Q: The target is a hydrogenase maturation protease from the Methanomada group, possibly just one domain of it: MICVVGFGNLLLGDDGVGIRIIQRLKMMNLPNYVDVIDAGACGAILFSLIEKYDKIIVVDAVRSNHEIERIILMKASEIMKANERYYFSGHDLNLLDIFSMIESIYSDNLLDKICIIGVKIQKIEESLELSEKIMKSMEKTVNLITTNFLNEGDEIWKNH

The starting design is a minibinder of 88 residues: MSEIEKKIKKFSDLLSKILRENFRNQDGNIDEIVEVQLSPLGKPHKITVGQLLEVAREFVIAKKTKNPEEKLKRLEETMEMLEEFASQ

Backbone model:
């Protein structure tokens, strides 16, 4: 079972990109083993999903004080080691705190279930629309997910 | 196994059980009420998701503490925190 879970707020412009990606994916004919979930700003849902799914793709807006790619792709363990270079939109709970809890309370092996796709944004502001730049990033991310991440044999899920 | 490692394992097993039982069918709203069982013979207690996650965060800090005496103190304080939340 594979889960694509999006975070964000549709009322905050580009910060809603994760949710917009989820909305687009729900309109598609995806394999029966794929669930698509709109989590809003509720980071704690990951505690439920980690028990139910073999692979979890987190989709969220990301900001950084460093120069980063427009779309980042990292395992949860890699994000934790990045020394707080990435700021995600999970407003009620910090995703990094949740990953630390999973690692410390359950096991670090469960973190290997989680991959993060971050869409780089510049600012958060009240708006019901994505900026044109982020709309293009959303389109690329939808294609990336559907062509590269929805099969268990895909390269992102392989261990070295 | 050292006494500290036994305490870590015991508390980790407790927390993982609480998280598994309360988040299997829930979406994790921090104001939502969850039930915790601190003793096999006692009645379940009610705390908020936010309180449970605060305890879990303090456990992570305690587990990462290197000094053995400080680590033990933090572990005991974390367990007391859970008991205080549950006693309300």
């Amino acid at each position: 079972m594979i889960c694509v879970v999006g975070f964000g707020n549709l009322l905050l412009g580009d910060d809603g990109v994760g949710i917009r990606i989820i909305q687009r994916l729900k309109m598609m004919n995806l394999p029966n083993y794929v669930d698509v979930i709109d989590a809003g700003a509720c980071g704690a849902i990951l505690f439920s999903l980690i028990e139910k799914y073999d692979k979890i793709i987190v989709v969220d807006a990301v900001r950084s004080n460093h120069e980063i790619e427009r779309i980042i792709l990292m395992k949860a363990s890699e994000i934790m080691k990045a020394n707080e270079r990435y700021y995600f939109s999970g407003h009620d709970l910090n995703l990094l705190d949740i990953f630390s809890m999973i690692e410390s309370i359950y096991s670090d092996n469960l973190l290997d279930k989680i991959c993060i796709i971050g869409v780089k944004i510049q600012k958060i502001e009240e708006s019901l629309e994505l900026s044109e730049k982020i709309m293009k990033s959303m389109e690329k991310t939808v294609n990336l997910i559907t062509t590269n991440f929805l099969n268990e044999g895909d390269e992102i899920w392989k261990n070295h | 196994m050292s006494e500290i490692e036994k305490k870590i394992k015991k508390f980790s097993d407790l927390l993982s059980k609480i998280l598994r039982e309360n988040f299997r069918n829930q979406d994790g709203n921090i104001d939502e009420i969850v039930e915790v069982q601190l003793s096999p013979l006692g009645k379940p207690h009610k705390i908020t998701v936010g309180q449970l996650l605060e305890v879990a965060r303090e456990f992570v800090i305690a587990k990462k503490t290197k000094n053995p005496e400080e680590k033990l103190k933090r572990l005991e304080e974390t367990m007391e925190m859970l008991e205080e939340f549950a006693s309300q």

How does it sit on the target?

A: It uses two helices. From the first, Leu15 and Leu19 rest against target Ile105, with Leu19 also reaching Tyr106, and Ser12 hydrogen-bonds to the Ile105 backbone. Binder Arg20 forms a salt bridge with target Glu51, while Phe23 meets target Phe47 and bonds through its backbone to Ser48.

From the second helix, Leu53 lies against target Phe47 and Leu93, Ala56 against Met101, Phe59 against Ile105, and Val60 against Ser100 and Met101. Binder Arg57 pairs with target Asp97, and Lys63 hydrogen-bonds to the backbone of target Ser104. All structures and binding effects here are computed predictions, not measurements.

Q: With S12T, does the binder become less sticky toward the target?

A: No, it is predicted to become stickier, and this mutant becomes the baseline for further edits. In the first helix, serine's hydrogen bond to the target's Ile105 backbone gives way to threonine nestling against that residue. The added methyl group plausibly suits such a nonpolar neighbor.

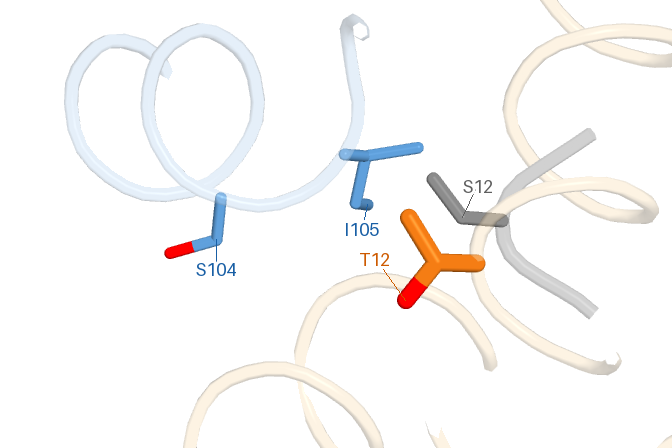
S12T beside target Ser104 and Ile105, with the old side chain in gray, the new one in orange and target residues in blue. Throughout, dashed lines are the polar contacts of just the one model drawn; a bond that most other predictions lack is treated as absent in the text.

Q: Would F59R likely compromise the binder's hold?

A: Yes, the predicted hold is far weaker, so the baseline stays. Phe59, in the second helix, covers target Ile105, and the mutant has no reliable bound arrangement. A charged group probably makes a poor substitute for an aromatic ring against hydrocarbon.

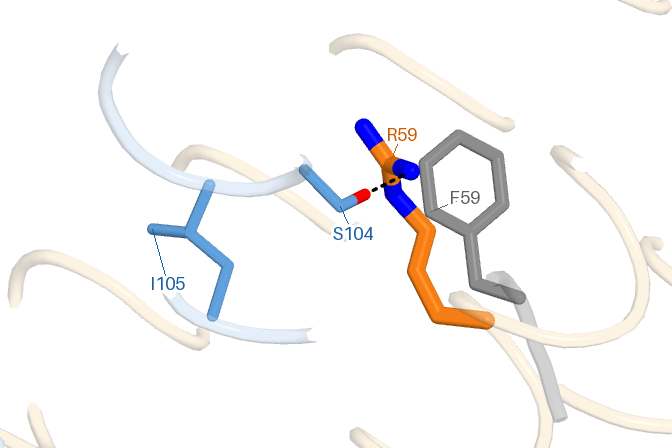
F59R with target Ser104 and Ile105.

Q: Is Q26Y predicted to strengthen or weaken binding?

A: It is predicted to weaken it, and the edit is dropped. In the baseline, loop residue Gln26 bonds through its backbone to target Ser48. Tyrosine instead leans on target Cys42 and Ala44, while binder Arg57 gains contact with target Leu93. The new packing may not repay the lost hydrogen bond.

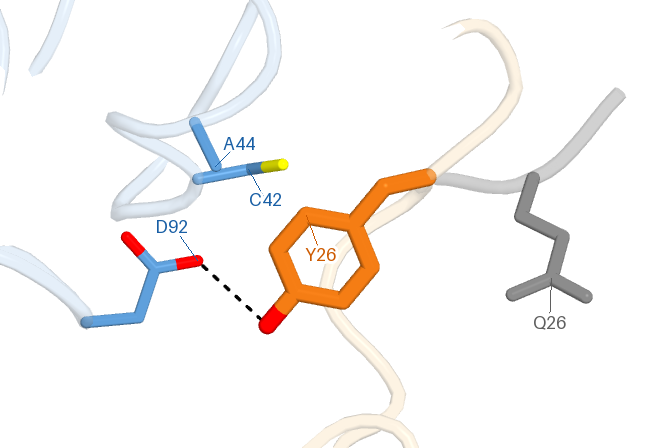
Q26Y near target Cys42, Ala44 and Asp92, with the old binder laid onto the new pose.

Q: Hypothetically, would A56I+F59Y make this binder worse or better?

A: Far worse, by prediction, and neither edit is kept. These second-helix positions normally meet target Met101 and Ile105, respectively, but the mutant cannot be placed with confidence. Isoleucine may crowd the space alanine fills, or tyrosine may bury a hydroxyl unfavorably; the pair does not separate these possibilities.

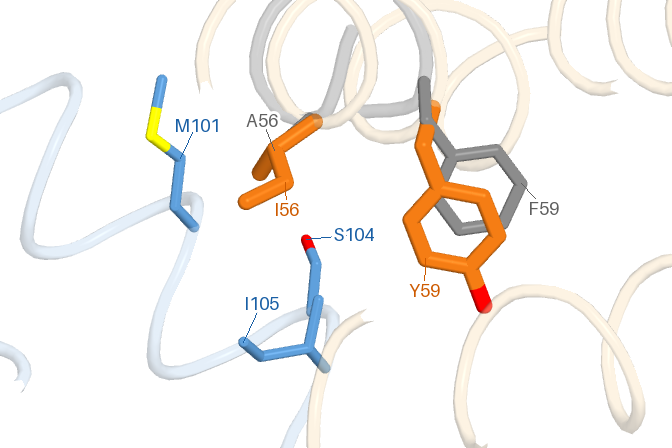
A56I+F59Y with target Met101, Ser104 and Ile105.

Q: What would you expect if L15F were applied to the binder?

A: Expect much weaker binding, so Leu15 stays. This first-helix leucine sits against target Ile105, and no dependable complex emerges with phenylalanine. Both are hydrophobic, which suggests that size and shape matter here too.

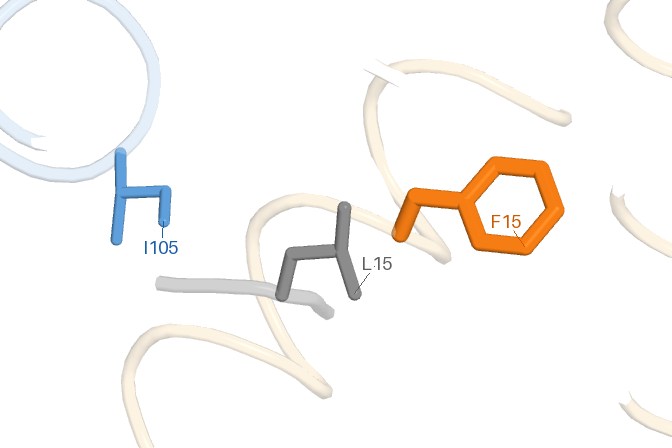
L15F beside target Ile105.

Q: Does the D27E change make this a weaker binder?

A: Not weaker, just about equivalent in the predictions, and the baseline is unchanged. Asp27, in the binder's loop, only grazes target Cys42, Ile45 and Ser48, and glutamate finds no lasting contact. With the charge preserved, there is apparently little to lose.

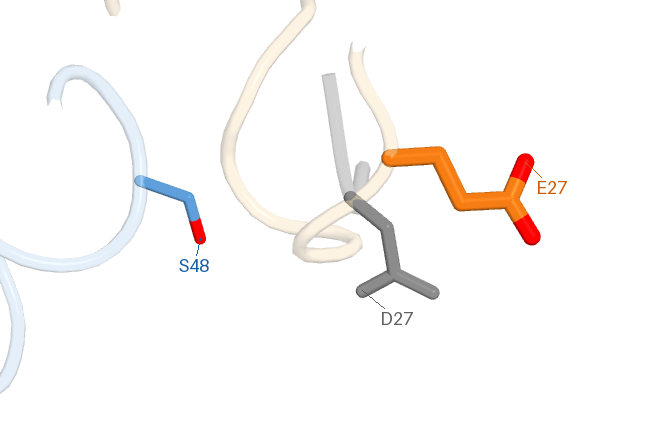
D27E near target Ser48.

Q: With D27I, does the binder become less sticky?

A: Yes, it is predicted to be less sticky, so Asp27 remains. Isoleucine turns a glancing loop contact into packing against target Ala44, and binder Arg20 gains a hydrogen bond to the target's Ile105 backbone. However, binder Gln26 loses its backbone bond to target Ser48, so the new contact may come at the price of disturbing the loop.

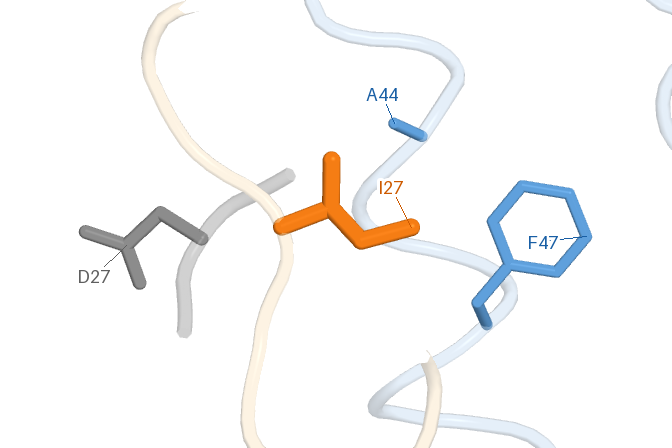
D27I near target Ala44 and Phe47, with the old binder laid onto the new pose.

Q: Would A56F likely compromise the hold on the target?

A: Yes, severely, according to the prediction, and alanine stays. Ala56 lies against target Met101 from the second helix, and the mutant finds no convincing pose. A large ring probably keeps the surfaces from closing together, which would also fit the earlier mutant containing A56I.

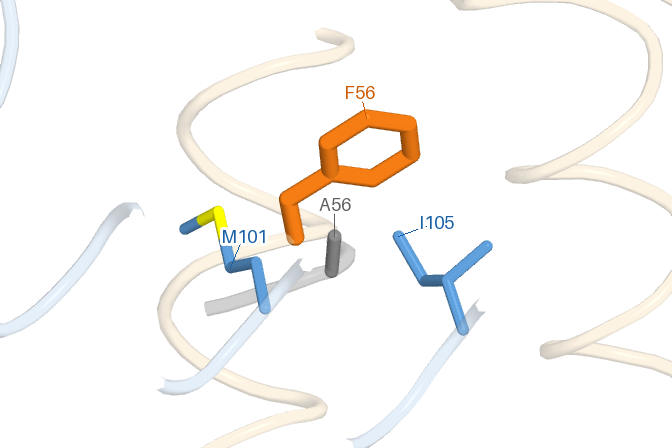
A56F with target Met101 and Ile105.

Q: Is R20L+K63S predicted to strengthen or weaken binding?

A: It is predicted to weaken it greatly, and both edits are discarded. In the baseline, first-helix Arg20 pairs with target Glu51 and lies along Tyr106, while second-helix Lys63 bonds to the target's Ser104 backbone. The mutant's placement is uncertain. Leucine cannot form the salt bridge and serine may be too short for the hydrogen bond, but neither can be blamed alone.

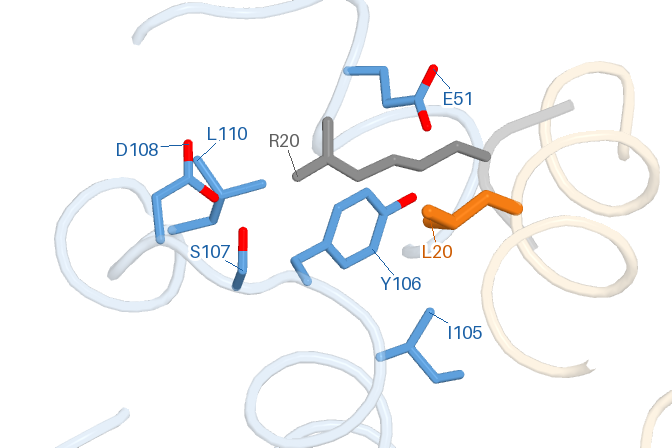
R20L with surrounding target residues, including Glu51, Ile105 and Tyr106.

Q: Hypothetically, would T12F make binding worse or better?

A: Worse, as modelled, so Thr12 is retained. Threonine touches target Ile105, and phenylalanine reaches Ser104 as well. Across the binder, though, Leu53 leaves target Leu93, Phe59 leaves target Ile105, and Lys63 loses its bond to target Ser104. Bulk on the first helix seems to displace the second.

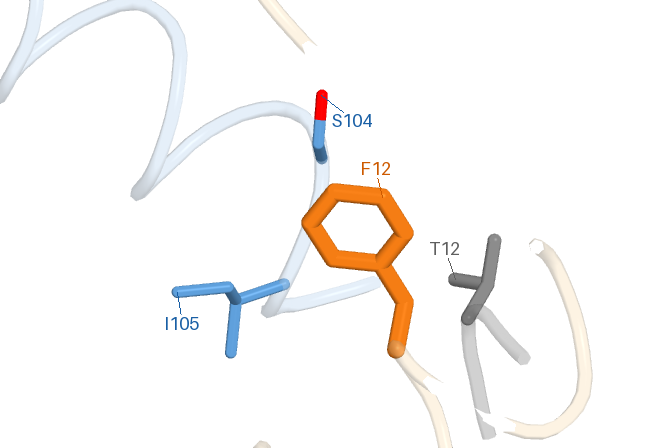
T12F beside target Ser104 and Ile105.

Q: What would you expect from R24Q?

A: Expect weaker binding, which leaves Arg24 in place. In this baseline, that first-helix arginine forms a salt bridge with target Glu51, whereas glutamine makes no persistent contact. Losing the charge and reach is the likely cost.

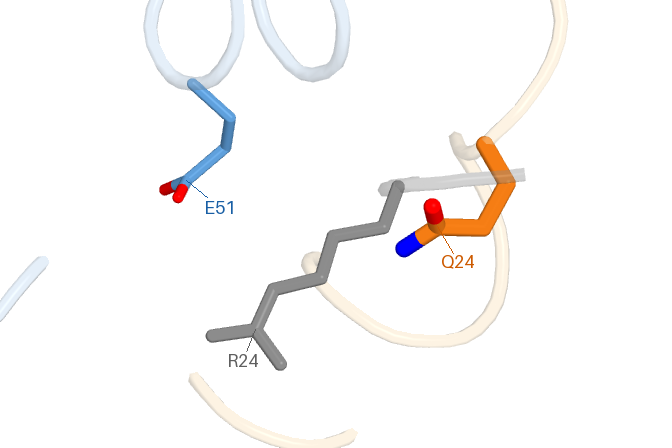
R24Q with target Glu51.

Q: Does L19M make this a weaker binder?

A: Not weaker; it is predicted to be stronger, and becomes the baseline with S12T. Methionine keeps this first-helix position against target Ile105 and Tyr106 and also reaches Phe47. Its longer, flexible side chain appears to span the hydrophobic patch better than branched leucine.

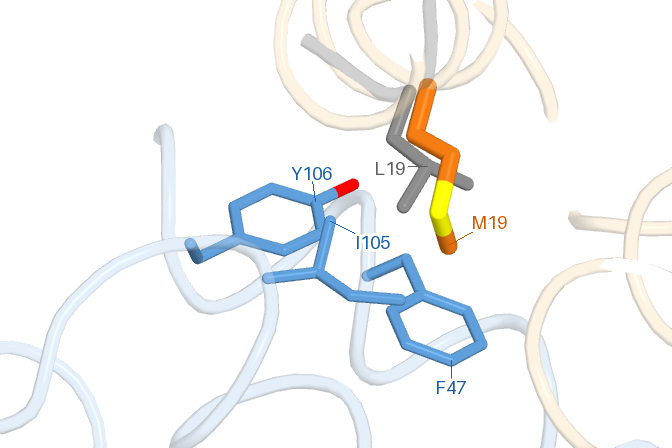
L19M among target Phe47, Ile105 and Tyr106.

Q: With L15R+R24V, does the binder become less sticky?

A: Yes, far less sticky in the prediction, so neither first-helix edit carries forward. Binder Leu15 rests on target Ile105, while Arg24 now only brushes target Ser48 and Lys52. The mutant yields no trustworthy arrangement. Burying a charge at position 15 is a plausible cause, although valine, which is less comfortable in helices, could contribute.

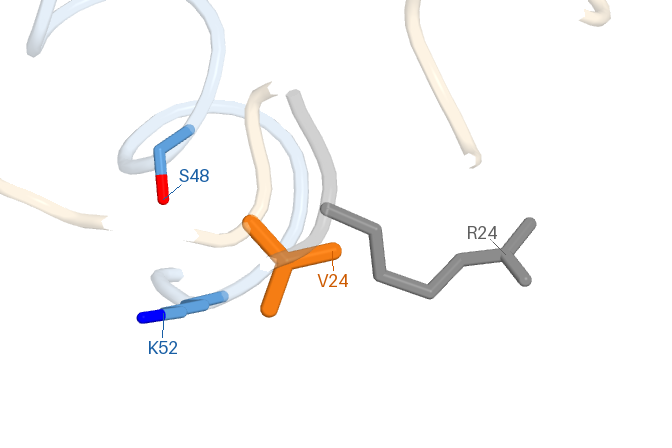
R24V near target Ser48 and Lys52, with the mutant laid onto the earlier design's pose.

Q: Would R20Y likely compromise the binder's hold?

A: Yes, the computed hold is much weaker, and Arg20 stays. Arginine offers both a charge for target Glu51 and a long stem against Tyr106; with tyrosine, the binder's position is unresolved. Like the earlier leucine, tyrosine could supply packing but no positive charge, suggesting that the salt bridge matters.

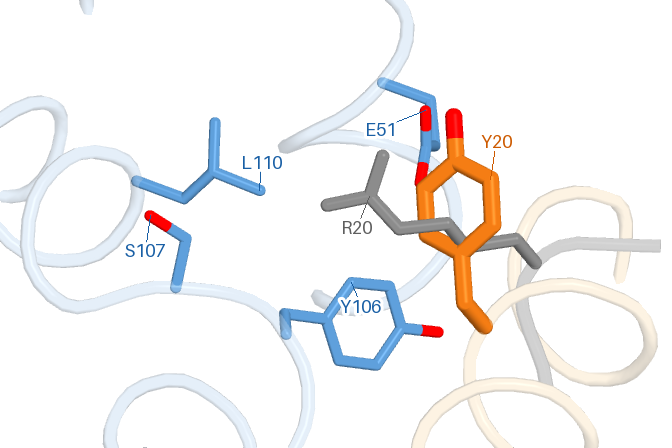
R20Y near target Glu51, Tyr106, Ser107 and Leu110, with the mutant laid onto the earlier design's pose.

Q: Is G28H predicted to strengthen or weaken binding?

A: Neither; predicted binding stays about the same, and the baseline keeps glycine. Either residue at this loop position merely skims target Cys42, Ala44 and Asp92. Binder Arg20 gains some packing against target Glu51, without evident benefit.

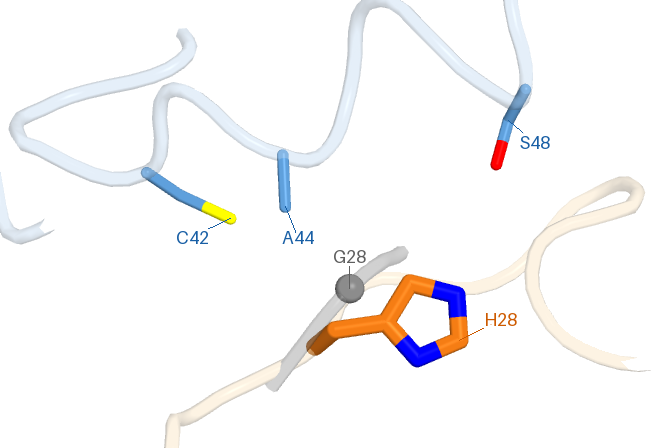
G28H with target Cys42, Ala44 and Ser48.

Q: Hypothetically, would I30V make this binder worse or better?

A: Neither better nor worse, as computed, so Ile30 remains. Both side chains reach from the loop to target Asp92. Valine is a carbon smaller, and that carbon seems dispensable for the contact.

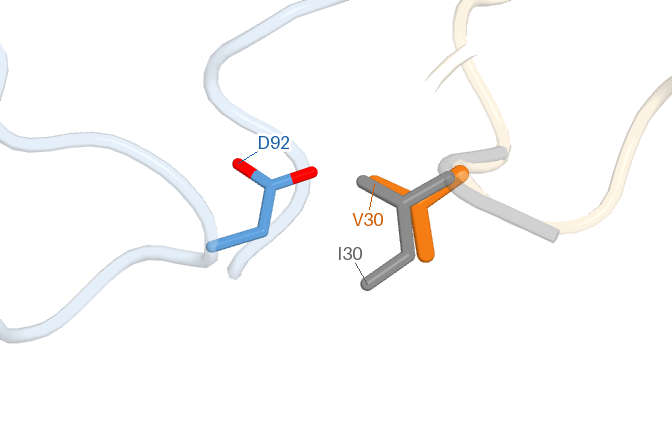
I30V beside target Asp92.

Q: What would you expect if R57L were applied?

A: Expect weaker binding, so the baseline stands. Leucine still touches target Asp97 and Met101 from the second helix, but arginine's salt bridge to Asp97 is gone. Contacts also shift around target Ile105: binder Thr12, Leu15 and Ser16 lose touch with it, Arg20 and Phe23 gain it, and Arg20 bonds to its backbone. The charge pair may help hold the whole binder in position.

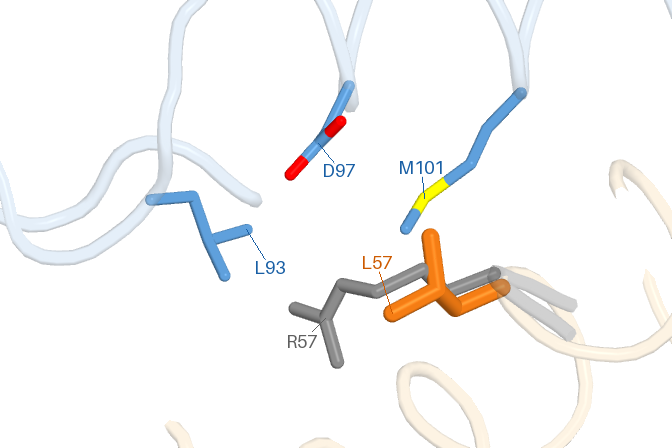
R57L with target Leu93, Asp97 and Met101.

Q: Does F23L+Q26F make this a weaker binder?

A: No, it is predicted to be stronger, and both edits join the baseline. In the first helix, Leu23 keeps the contact with target Phe47 but loses the backbone bond to Ser48. In the loop, where Gln26 scarcely reaches target Ser48 in the preceding baseline, Phe26 settles against target Cys42, Ala44 and Ile45.

Binder Arg24 now bonds through its backbone to target Ser48 and lies against Glu51, while binder Val60 gains contact with target Ile105 and binder Thr12 loses it. Covering more nonpolar surface while still engaging Ser48 may explain the contrast with Q26Y, but neither edit can take the credit alone.

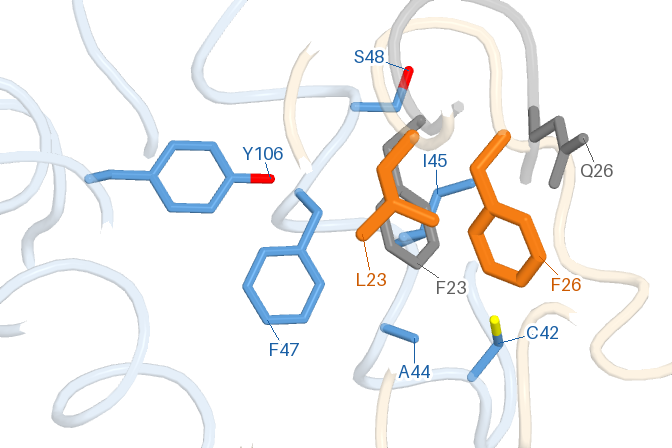
F23L+Q26F with target Cys42, Ala44, Ile45, Phe47, Ser48 and Tyr106.

Q: Which design is best overall?

A: The one carrying S12T+L19M+F23L+Q26F, which has a confidently modelled interface and is predicted to bind far better than the start. Its sequence is: MSEIEKKIKKFTDLLSKIMRENLRNFDGNIDEIVEVQLSPLGKPHKITVGQLLEVAREFVIAKKTKNPEEKLKRLEETMEMLEEFASQ

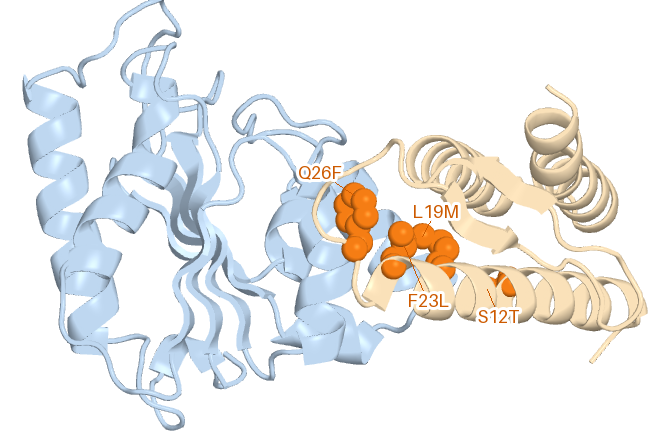
The whole final complex, with the target in pale blue, the binder in pale orange and side chains that differ from the start as orange spheres.

Q: What does this target want from a binder?

A: The predictions favor a closely fitted hydrophobic center over target Phe47, Met101, Ile105 and Tyr106. On the binder, that means leucine at 15, flexible methionine at 19, small alanine at 56 and phenylalanine at 59, supported by Leu53 and Val60. Threonine fares best of the residues tried at 12. Leu23 and Phe26, favored as a pair, extend the coverage to target Cys42, Ala44 and Ile45.

Around that center, they favor long, positive side chains, with binder Arg20 and Arg24 by target Glu51 and binder Arg57 at target Asp97. Binder Ser16 and Lys63 add hydrogen bonds to the target backbone, though neither is changed alone. Loop positions 27, 28 and 30 accept some substitutions without predicted gain, but isoleucine at 27 is disfavored.

The predictions argue against large rings at 12, 15 or 56, charges in place of the nonpolar residues facing target Ile105, and removal of the arginines that meet the target's acidic residues. A new contact appears worthwhile only if it outweighs what it disturbs elsewhere.